The target is a DUF3783 domain-containing protein from Bacillota, or possibly one domain of it. Its binding site combines strand residues with neighbouring helices and loops, offering hydrophobic side chains, backbone hydrogen-bonding groups and charges of both signs.

Target sequence: MPQPVLLTYRVPAKHAAKLRVLAVRMGIRVRAVEKWEYIQPVGSFTGDCEGFESFYDGEGFSDQMLVMAHFPQSVFSRFLQELRAARLVFPLKCVLTESNRGWNSLELHEQLCEERDAIARGASAHDPEGGGIA

Starting design, an 88-residue minibinder: MSKEEELLILLKKVVKALEEDDAEKAYKYLRQVKKITDDPQFTFTKRAPDKEVIVMILIALMDELGIKSPEFKEVKEEVKKLRKELEQ

In silico complex, binder last:
């Protein structure tokens, strides 16, 4: 059974240290993804698919993001509980799947943002005059 | 209808869809469960993952809810049974 892997994006040093301690205790390998890698398939960081030689030189994103790969049920449940206990909040979290392992980090981030934004629109939705929203 | 009643209905729909091997339908209902709970713990992608992953997320969400009613306990046990079947 492959070791659980946690991909981390843009996590500040103050929180990264706590996150790494939690991960080590649960046998989770932490892999910080750098901006120049953002065009690689996310599965290439976890051993699930091949990467390629191109580097990303764009702006990337500023959101913190976590990707959980190869987490058994017990690790997944405990990790979420430990994050809560440590008061670490990462709204952009997802599970690596067969359907998304070929996406790059930019595509994955966009998908998570769209879901987050759709929830926010539902909470603040209104009936704008002629469809205008400020 | 109460929030608990709404959650119970949706959770049963997730389980039924999983029993029918319909991952897309199961995930659709699971996302509705998340919206009702207003829990920022996990952001869902729109594309459904494999059945095994959906069960994993469902168990974690049900554990977070902490609902003690007999009806919810029955659903949770059914989900754990599904997990065991998938682990074979």
């Amino acid at each position: 059974m492959p070791q659980p892997v946690l991909l981390t994006y843009r996590v500040p040093a103050k929180h990264a240290a706590k996150l790494r301690v939690l991960a080590v205790r649960m046998g989770i390998r932490v892999r910080a993804v750098e901006k120049w890698e953002y065009i690689q398939p996310v599965g290439s960081f976890t051993g699930d698919c091949e990467g390629f030689e191109s580097f990303y030189d764009g702006e990337g994103f500023s959101d913190q993001m976590l990707v959980m790969a190869h987490f058994p049920q017990s690790v997944f449940s405990r990790f979420l509980q430990e994050l809560r206990a440590a008061r670490l909040v990462f709204p952009l979290k997802c599970v690596l799947t067969e359907s998304n392992r070929g996406w790059n980090s930019l595509e994955l981030h966009e998908q998570l943002c769209e879901e987050r934004d759709a929830i926010a629109r539902g909470a603040s939705a209104h009936d704008p005059e002629g469809g205008g929203i400020a | 209808m109460s929030k608990e009643e709404e959650l119970l209905i949706l959770l049963k729909k997730v389980v039924k869809a999983l029993e029918e091997d319909d991952a897309e339908k199961a995930y659709k209902y699971l996302r509705q469960v998340k919206k009702i709970t207003d829990d920022p713990q996990f952001t869902f992608t729109k594309r459904a993952p494999d059945k095994e992953v959906i069960v994993m997320i469902l168990i974690a969400l049900m554990d977070e809810l902490g609902i003690k009613s007999p009806e919810f306990k029955e659903v949770k046990e059914e989900v754990k049974k599904l997990r065991k079947e998938l682990e074979q």

All structures and binding effects described here come from computational prediction, not from experiment.

In the starting model, binder helix 3 lies against target Q73, F76 and V95, while the preceding loop runs past target K93. Binder R31 forms a salt bridge with target E115, and binder D39 and E64 pair with target R84. Each design is made from, and compared with, the best one so far, called the template.

The first design combines P49E and E64T, and the predicted verdict is strongly detrimental. In the template, loop residue P49 rests on target T97 and E64 pairs with target R84. The variant cannot be placed on the target with confidence. Losing either the rigid proline or the salt bridge could be responsible.

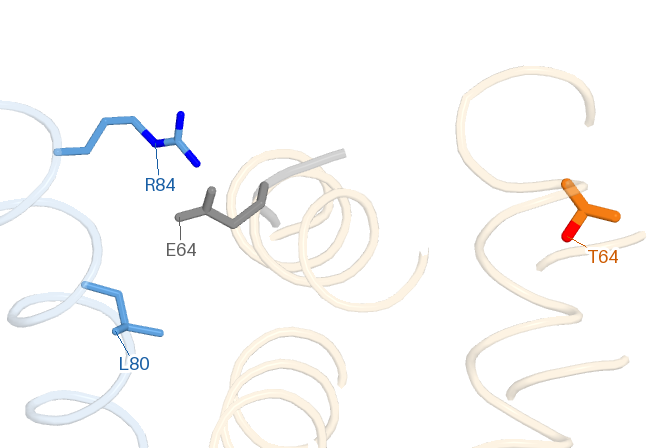
E64T overlaid on the template's pose near target L80 and R84, with the old side chain gray, the new one orange and target residues blue. These views use one predicted model apiece and draw its polar contacts as dashes; the text goes by what most predictions agree on, which may be fewer bonds.

The pair D39Y and E64A is worth a look, because it is predicted to impair binding. Both acidic partners of target R84 disappear, one from the loop and one from helix 3, and no reliable binding arrangement emerges. Neither tyrosine nor alanine can balance the arginine's charge, a likely reason for the loss.

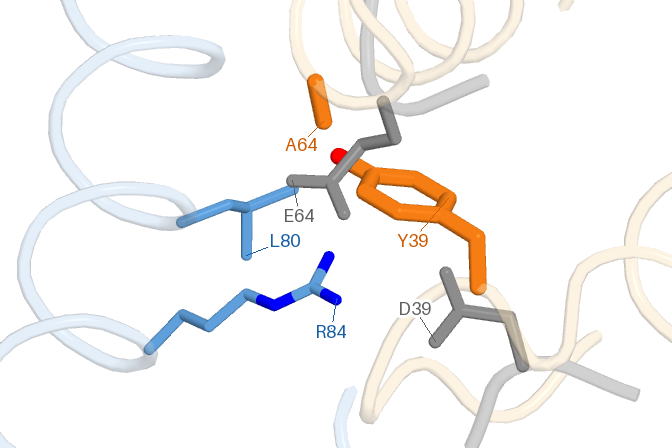
E64A and D39Y, with target L80 and R84.

The computed outcome for F42A with R83L, relative to the template, is a large loss. Loop residue F42 sits against target M68, F76 and K93, while R83 in helix 4 meets target Q73. The variant's position is uncertain. Removing an aromatic ring from a hydrophobic patch is plausibly costly, but R83L may contribute too.

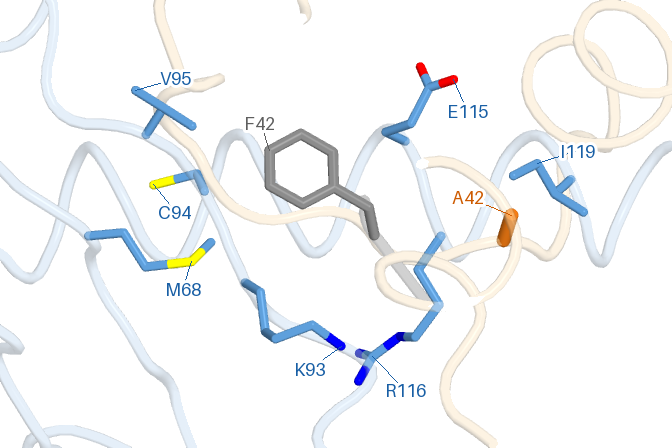
F42A overlaid on the template's pose, with target residues including M68, K93 and V95.

The F44R design's predicted binding falls far below the template's. Loop residue F44 only grazes target E115, so its contacts do not explain why the model no longer settles on a complex. Perhaps the ring supports the loop's shape in a way that a flexible, charged arginine cannot.

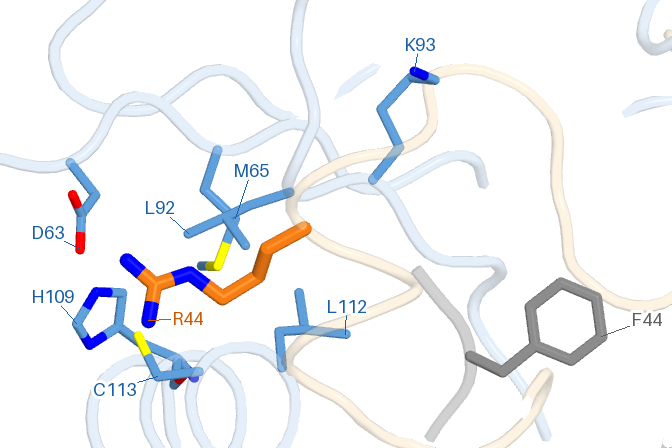
F44R overlaid on the template's pose, with target residues including L92, K93 and L112.

When introduced into this binder, D63N impairs predicted binding. D63, in helix 3, makes only glancing contact with target S77, and the variant has no dependable placement. Asparagine is nearly the same size as aspartate, which suggests that the charge matters, although no salt bridge accounts for it.

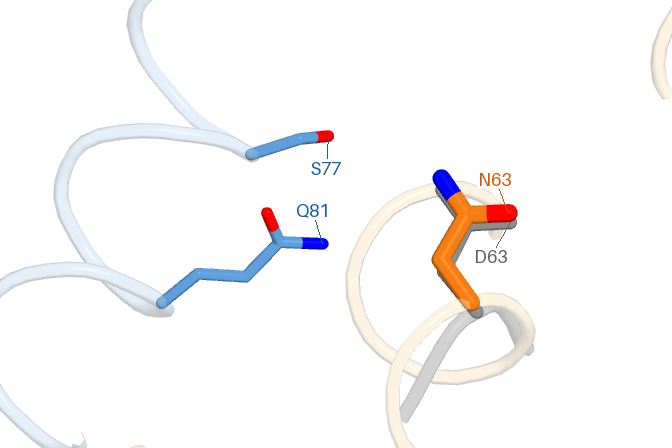
D63N, with target S77 and Q81.

Once T43D and I57P are made, the binder is expected to grip far more loosely than the template. Loop residue T43 hydrogen-bonds to the backbone of target P91 and K93, and I57 touches target F76. No convincing complex remains. Aspartate may be repelled by nearby target E115, and proline, lacking a backbone NH, may disrupt helix 3.

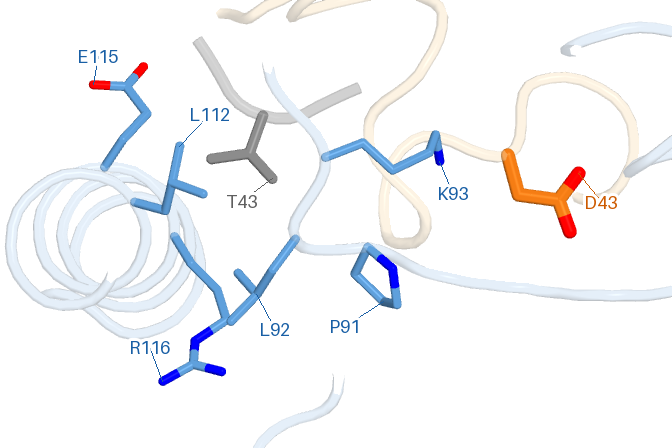
T43D overlaid on the template's pose, with target residues including P91, K93 and E115.

For R47I, the computed verdict is strongly detrimental. In the template's loop, R47 leans on target W103, whereas the isoleucine variant finds no well-defined position. Hydrophobicity alone is apparently insufficient beside this tryptophan, and a side chain that branches close to the backbone may suit the loop poorly.

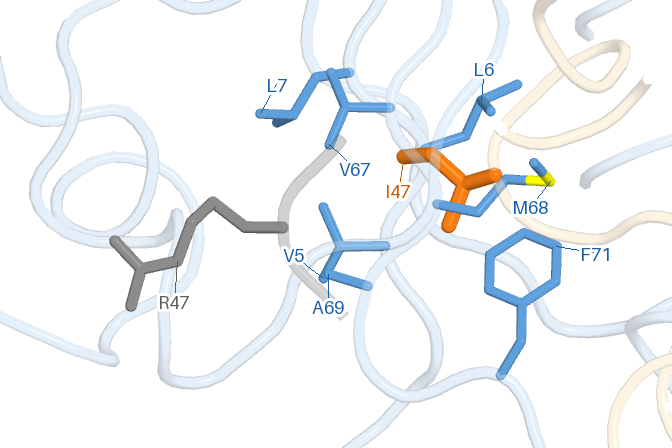
R47I overlaid on the template's pose, with target residues including V67, M68 and F71.

A60K deserves attention because it greatly impairs modelled binding. A60 lies on the face of helix 3 that meets target F76. The variant's contacts are unresolved, but a long, charged lysine probably cannot fit where a methyl group approaches an aromatic ring.

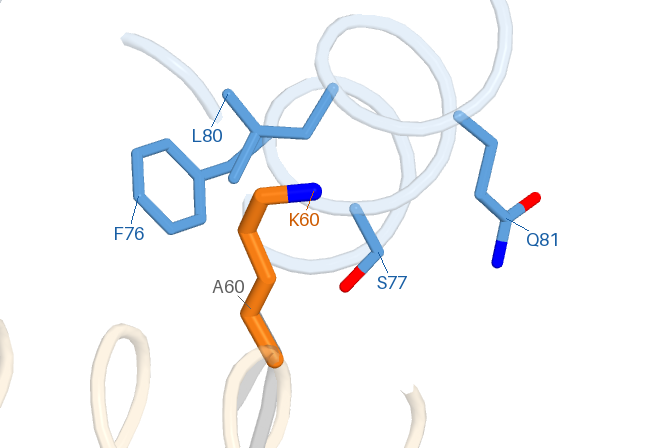
A60K overlaid on the template's pose, with target F76, S77, L80 and Q81.

The predicted outcome for R47P, against the template, is a large gain. Proline keeps the contact with target W103, and the binder shifts. In helix 2, Y27 gains a hydrogen bond to target E115 and R31 reaches target I119, while binder F42 and T43 give up some contacts. Since isoleucine also removes the charge, the benefit probably comes from proline's ring shape or its restraint of the backbone. This design becomes the template.

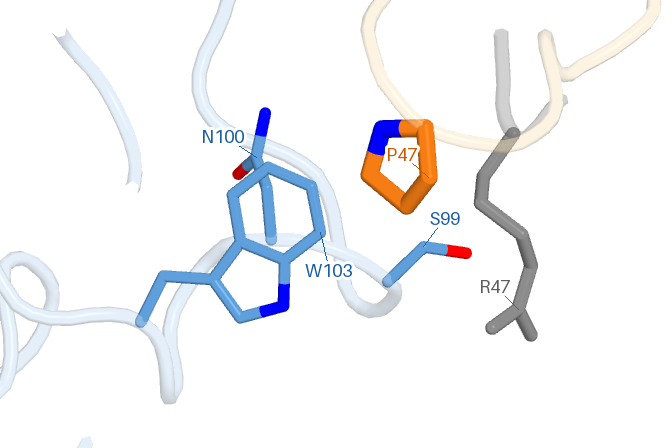
R47P, with target S99, N100 and W103.

In predicted binding, the E64L design greatly underperforms the new template. Binder E64 both lies against target R84 and forms a salt bridge with it, and with leucine the docking becomes uncertain. This single mutation isolates position 64 and suggests that nonpolar contact cannot replace the charge pair.

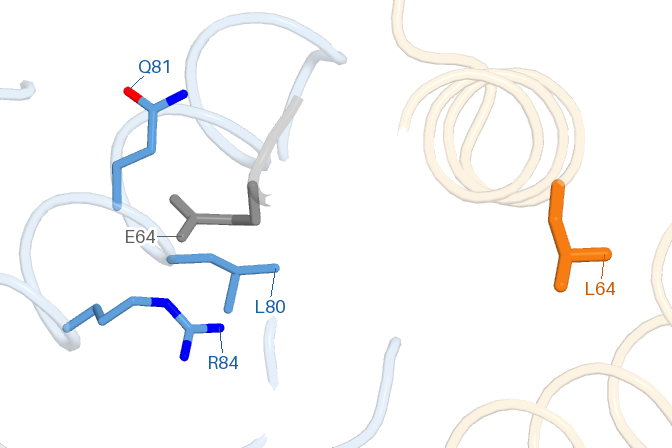
E64L overlaid on the template's pose, with target L80, Q81 and R84.

Introducing Y27K severely impairs computed binding. Binder Y27 offers target E115 both a packing surface and a hydrogen bond. Lysine might seem a natural partner for glutamate, yet it yields no trustworthy complex, so the tyrosine's shape and bonding geometry appear to matter more than an opposite charge.

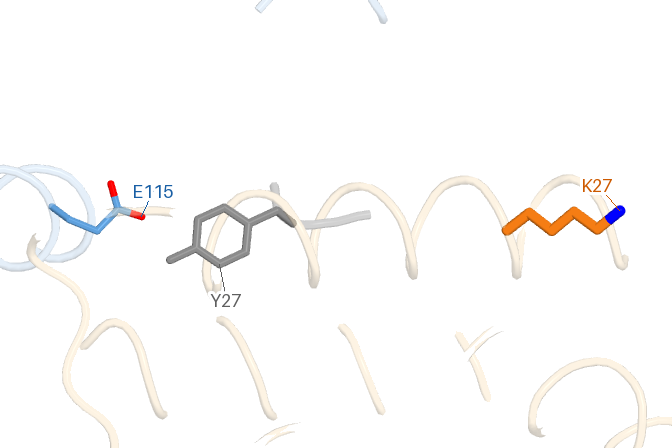
Y27K overlaid on the template's pose, with target E115.

Once K84R is made, the binder is predicted to grip about as tightly as the template. Neither side chain at this helix 4 position makes lasting contact with the target, and both are positively charged. The mutation is not carried forward.

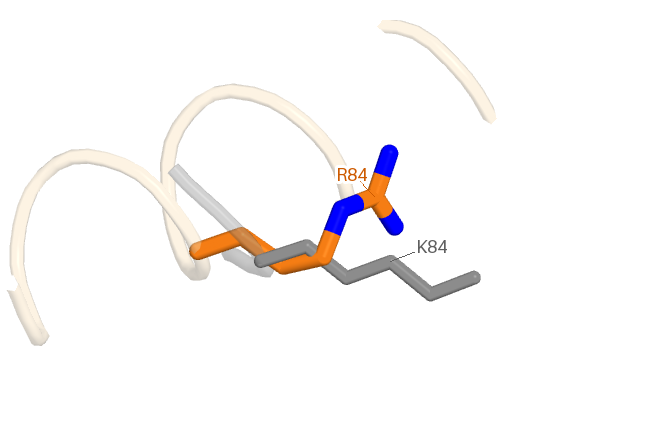
K84R, with no target residue close enough to be drawn.

For K28D with E64L, the modelled verdict is strongly detrimental. K28, in helix 2, has no consistent target partner, whereas E64 pairs with target R84. The variant cannot be positioned reliably. E64L alone already causes a large loss, so little can be learned about K28D.

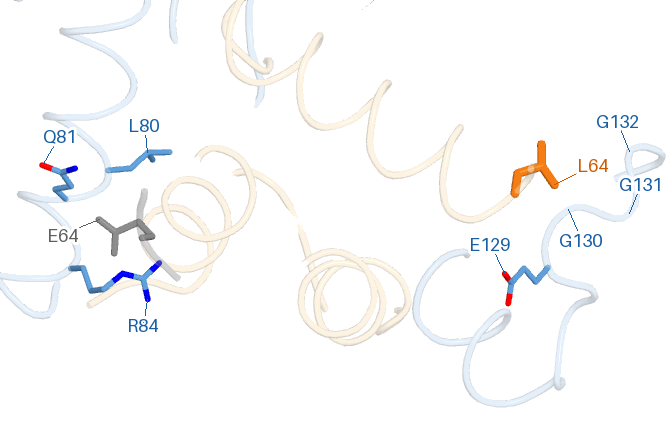
E64L overlaid on the template's pose, with target residues including Q81, R84 and E129.

V55G with E64S merits a look, because it sharply impairs predicted binding. Binder V55 only brushes target Q73, but glycine may destabilize helix 3, and serine cannot reproduce the salt bridge from E64 to target R84. The bound arrangement is left in doubt, and the two effects cannot be separated.

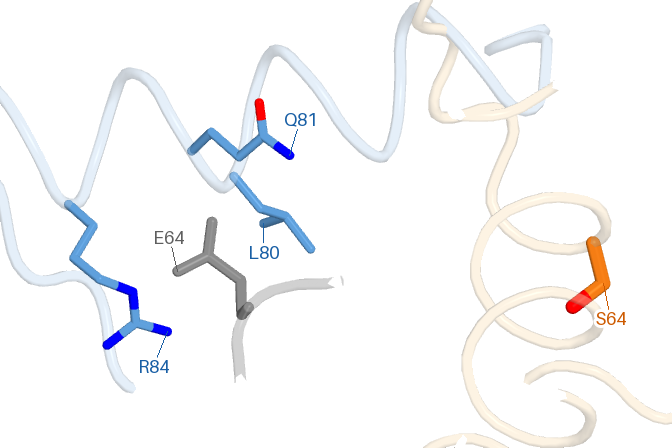
E64S overlaid on the template's pose, with target L80, Q81 and R84.

The expected outcome for I59L with D63Q, compared with the template, is a large loss. On helix 3, I59 rests against target Q73 and D63 skims target S77 and Q81. Both mutations look mild, yet no clear binding mode survives. As with D63N, losing the charge may matter, although the altered branching at position 59 could too.

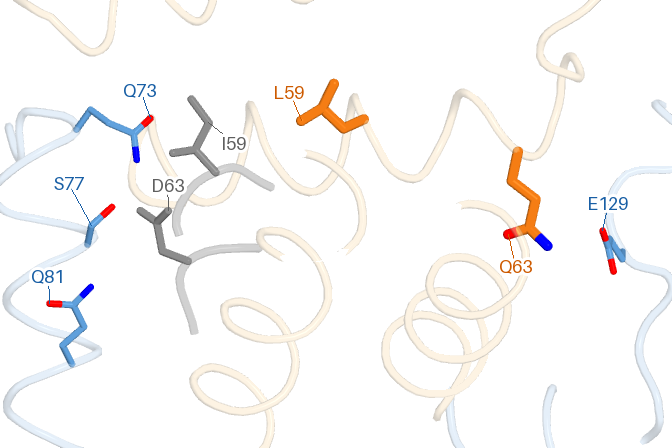
I59L and D63Q overlaid on the template's pose, with target Q73, S77, Q81 and E129.

The design with K34Y and K46T outperforms the template in predicted binding. In helix 2, Y34 keeps the lysine's contact with target I119. In the loop, K46 lies against target E115, whereas T46 touches target C94 and hydrogen-bonds to the backbone of target V95. The binder shifts again: its T45 pairs backbone to backbone with target K93, its F44 reaches target L80, and its Q41 loses its bonds to target K93. A better fit along the strand may explain the gain, though neither mutation can be credited alone. Both enter the template.

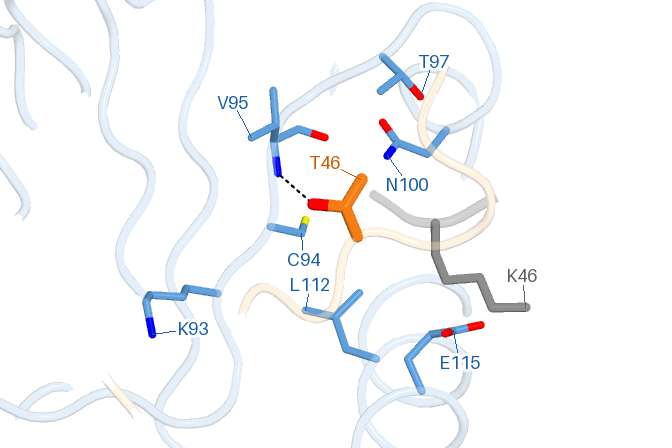
K46T, with target residues including K93, C94, V95 and E115.

When introduced into this template, A48P improves predicted binding. The loop alanine scarcely reaches target S99, but proline nestles against target S99 and W103. Binder T45 gains a backbone hydrogen bond with target V95 and binder Q41 bonds to target R84, while some contacts lapse, including that of binder T46 with target C94. A second proline plausibly adds surface and stiffens the loop. It is carried forward.

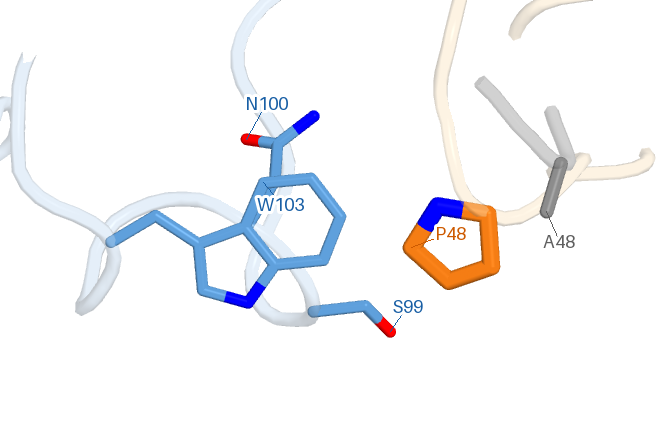
A48P, with target S99, N100 and W103.

With F42A and F44M in place, the binder is expected to grip more loosely than the template. By now F42 lies against target L80 and R84, and F44 occupies the patch formed by target M68, F76, L80 and K93. In the variant, A42 makes only faint contacts, and M44 moves toward target L112, E115 and I119 while forming a backbone bond with target K93. Withdrawing both rings from their sites probably costs more than the new contacts return.

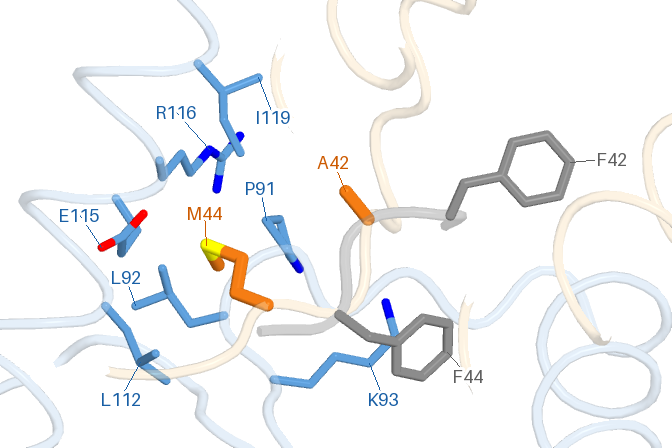
F44M and F42A, with target residues including P91, K93, L112 and I119.

For Q32Y with M56F, the predicted verdict is detrimental. In helix 2, Q32 has no stable target contact, whereas Y32 reaches target G122, A123 and P128. In helix 3, F56 keeps the methionine's contacts with target Q73 and F76 and adds target F71 and P72, but loses target V95. Binder R83 also leaves target Q73. Flexible methionine may fit better than a rigid ring, though the mutations are not tested separately. Touching more of the target does not guarantee a better design.

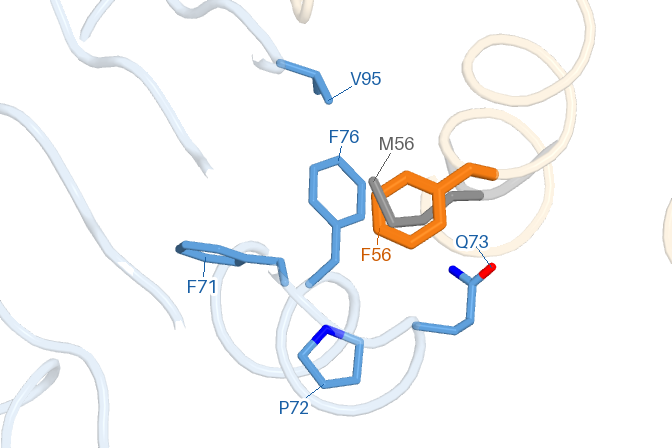
M56F, with target F71, P72, Q73, F76 and V95.

The best design overall carries K34Y, K46T, R47P and A48P. It is predicted to bind far better than the starting design, and its interface is modelled with confidence.

Final sequence: MSKEEELLILLKKVVKALEEDDAEKAYKYLRQVYKITDDPQFTFTTPPPDKEVIVMILIALMDELGIKSPEFKEVKEEVKKLRKELEQ

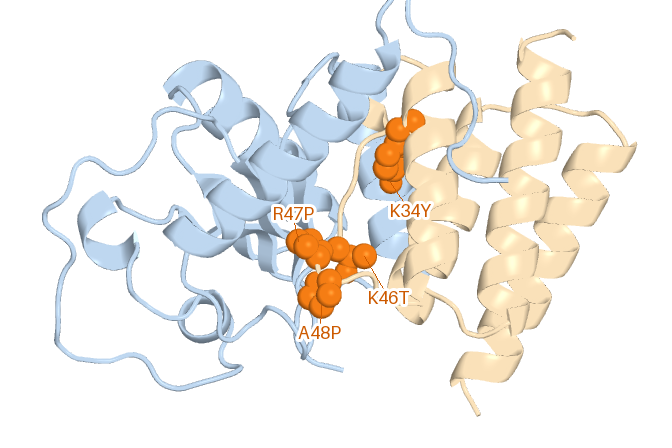
The whole final complex, with the target pale blue, the binder pale orange and the side chains that differ from the start as orange spheres.

Against this target, the predictions favor a restrained binder loop that follows the strand. Binder T43 and T45 supply hydrogen bonds to target P91, K93 and V95, and prolines at binder positions 47 and 48 meet target W103. Phenylalanines at binder positions 42 and 44 together cover the hydrophobic surface around target M68, F76 and L80. Binder Y34 and T46 are favored as a pair, with their separate contributions unknown.

The helices support that loop. In binder helix 3, the models favor a small residue at position 60 and retain nonpolar M56 and I57 against target F76. They also favor glutamate at 64, which joins binder D39 in pairing with target R84, and aspartate at 63, for reasons the contacts leave unclear. In binder helix 2, aromatic Y27 and positively charged R31 engage target E115.

The changes to avoid, according to these predictions, are neutralizing binder position 63 or 64, placing long positive side chains at 27, 44 or 60, removing both of the loop's phenylalanines, and treating isoleucine as a substitute for proline at 47. Proline or glycine within helix 3 also looks unfavorable, although each appears only alongside another mutation.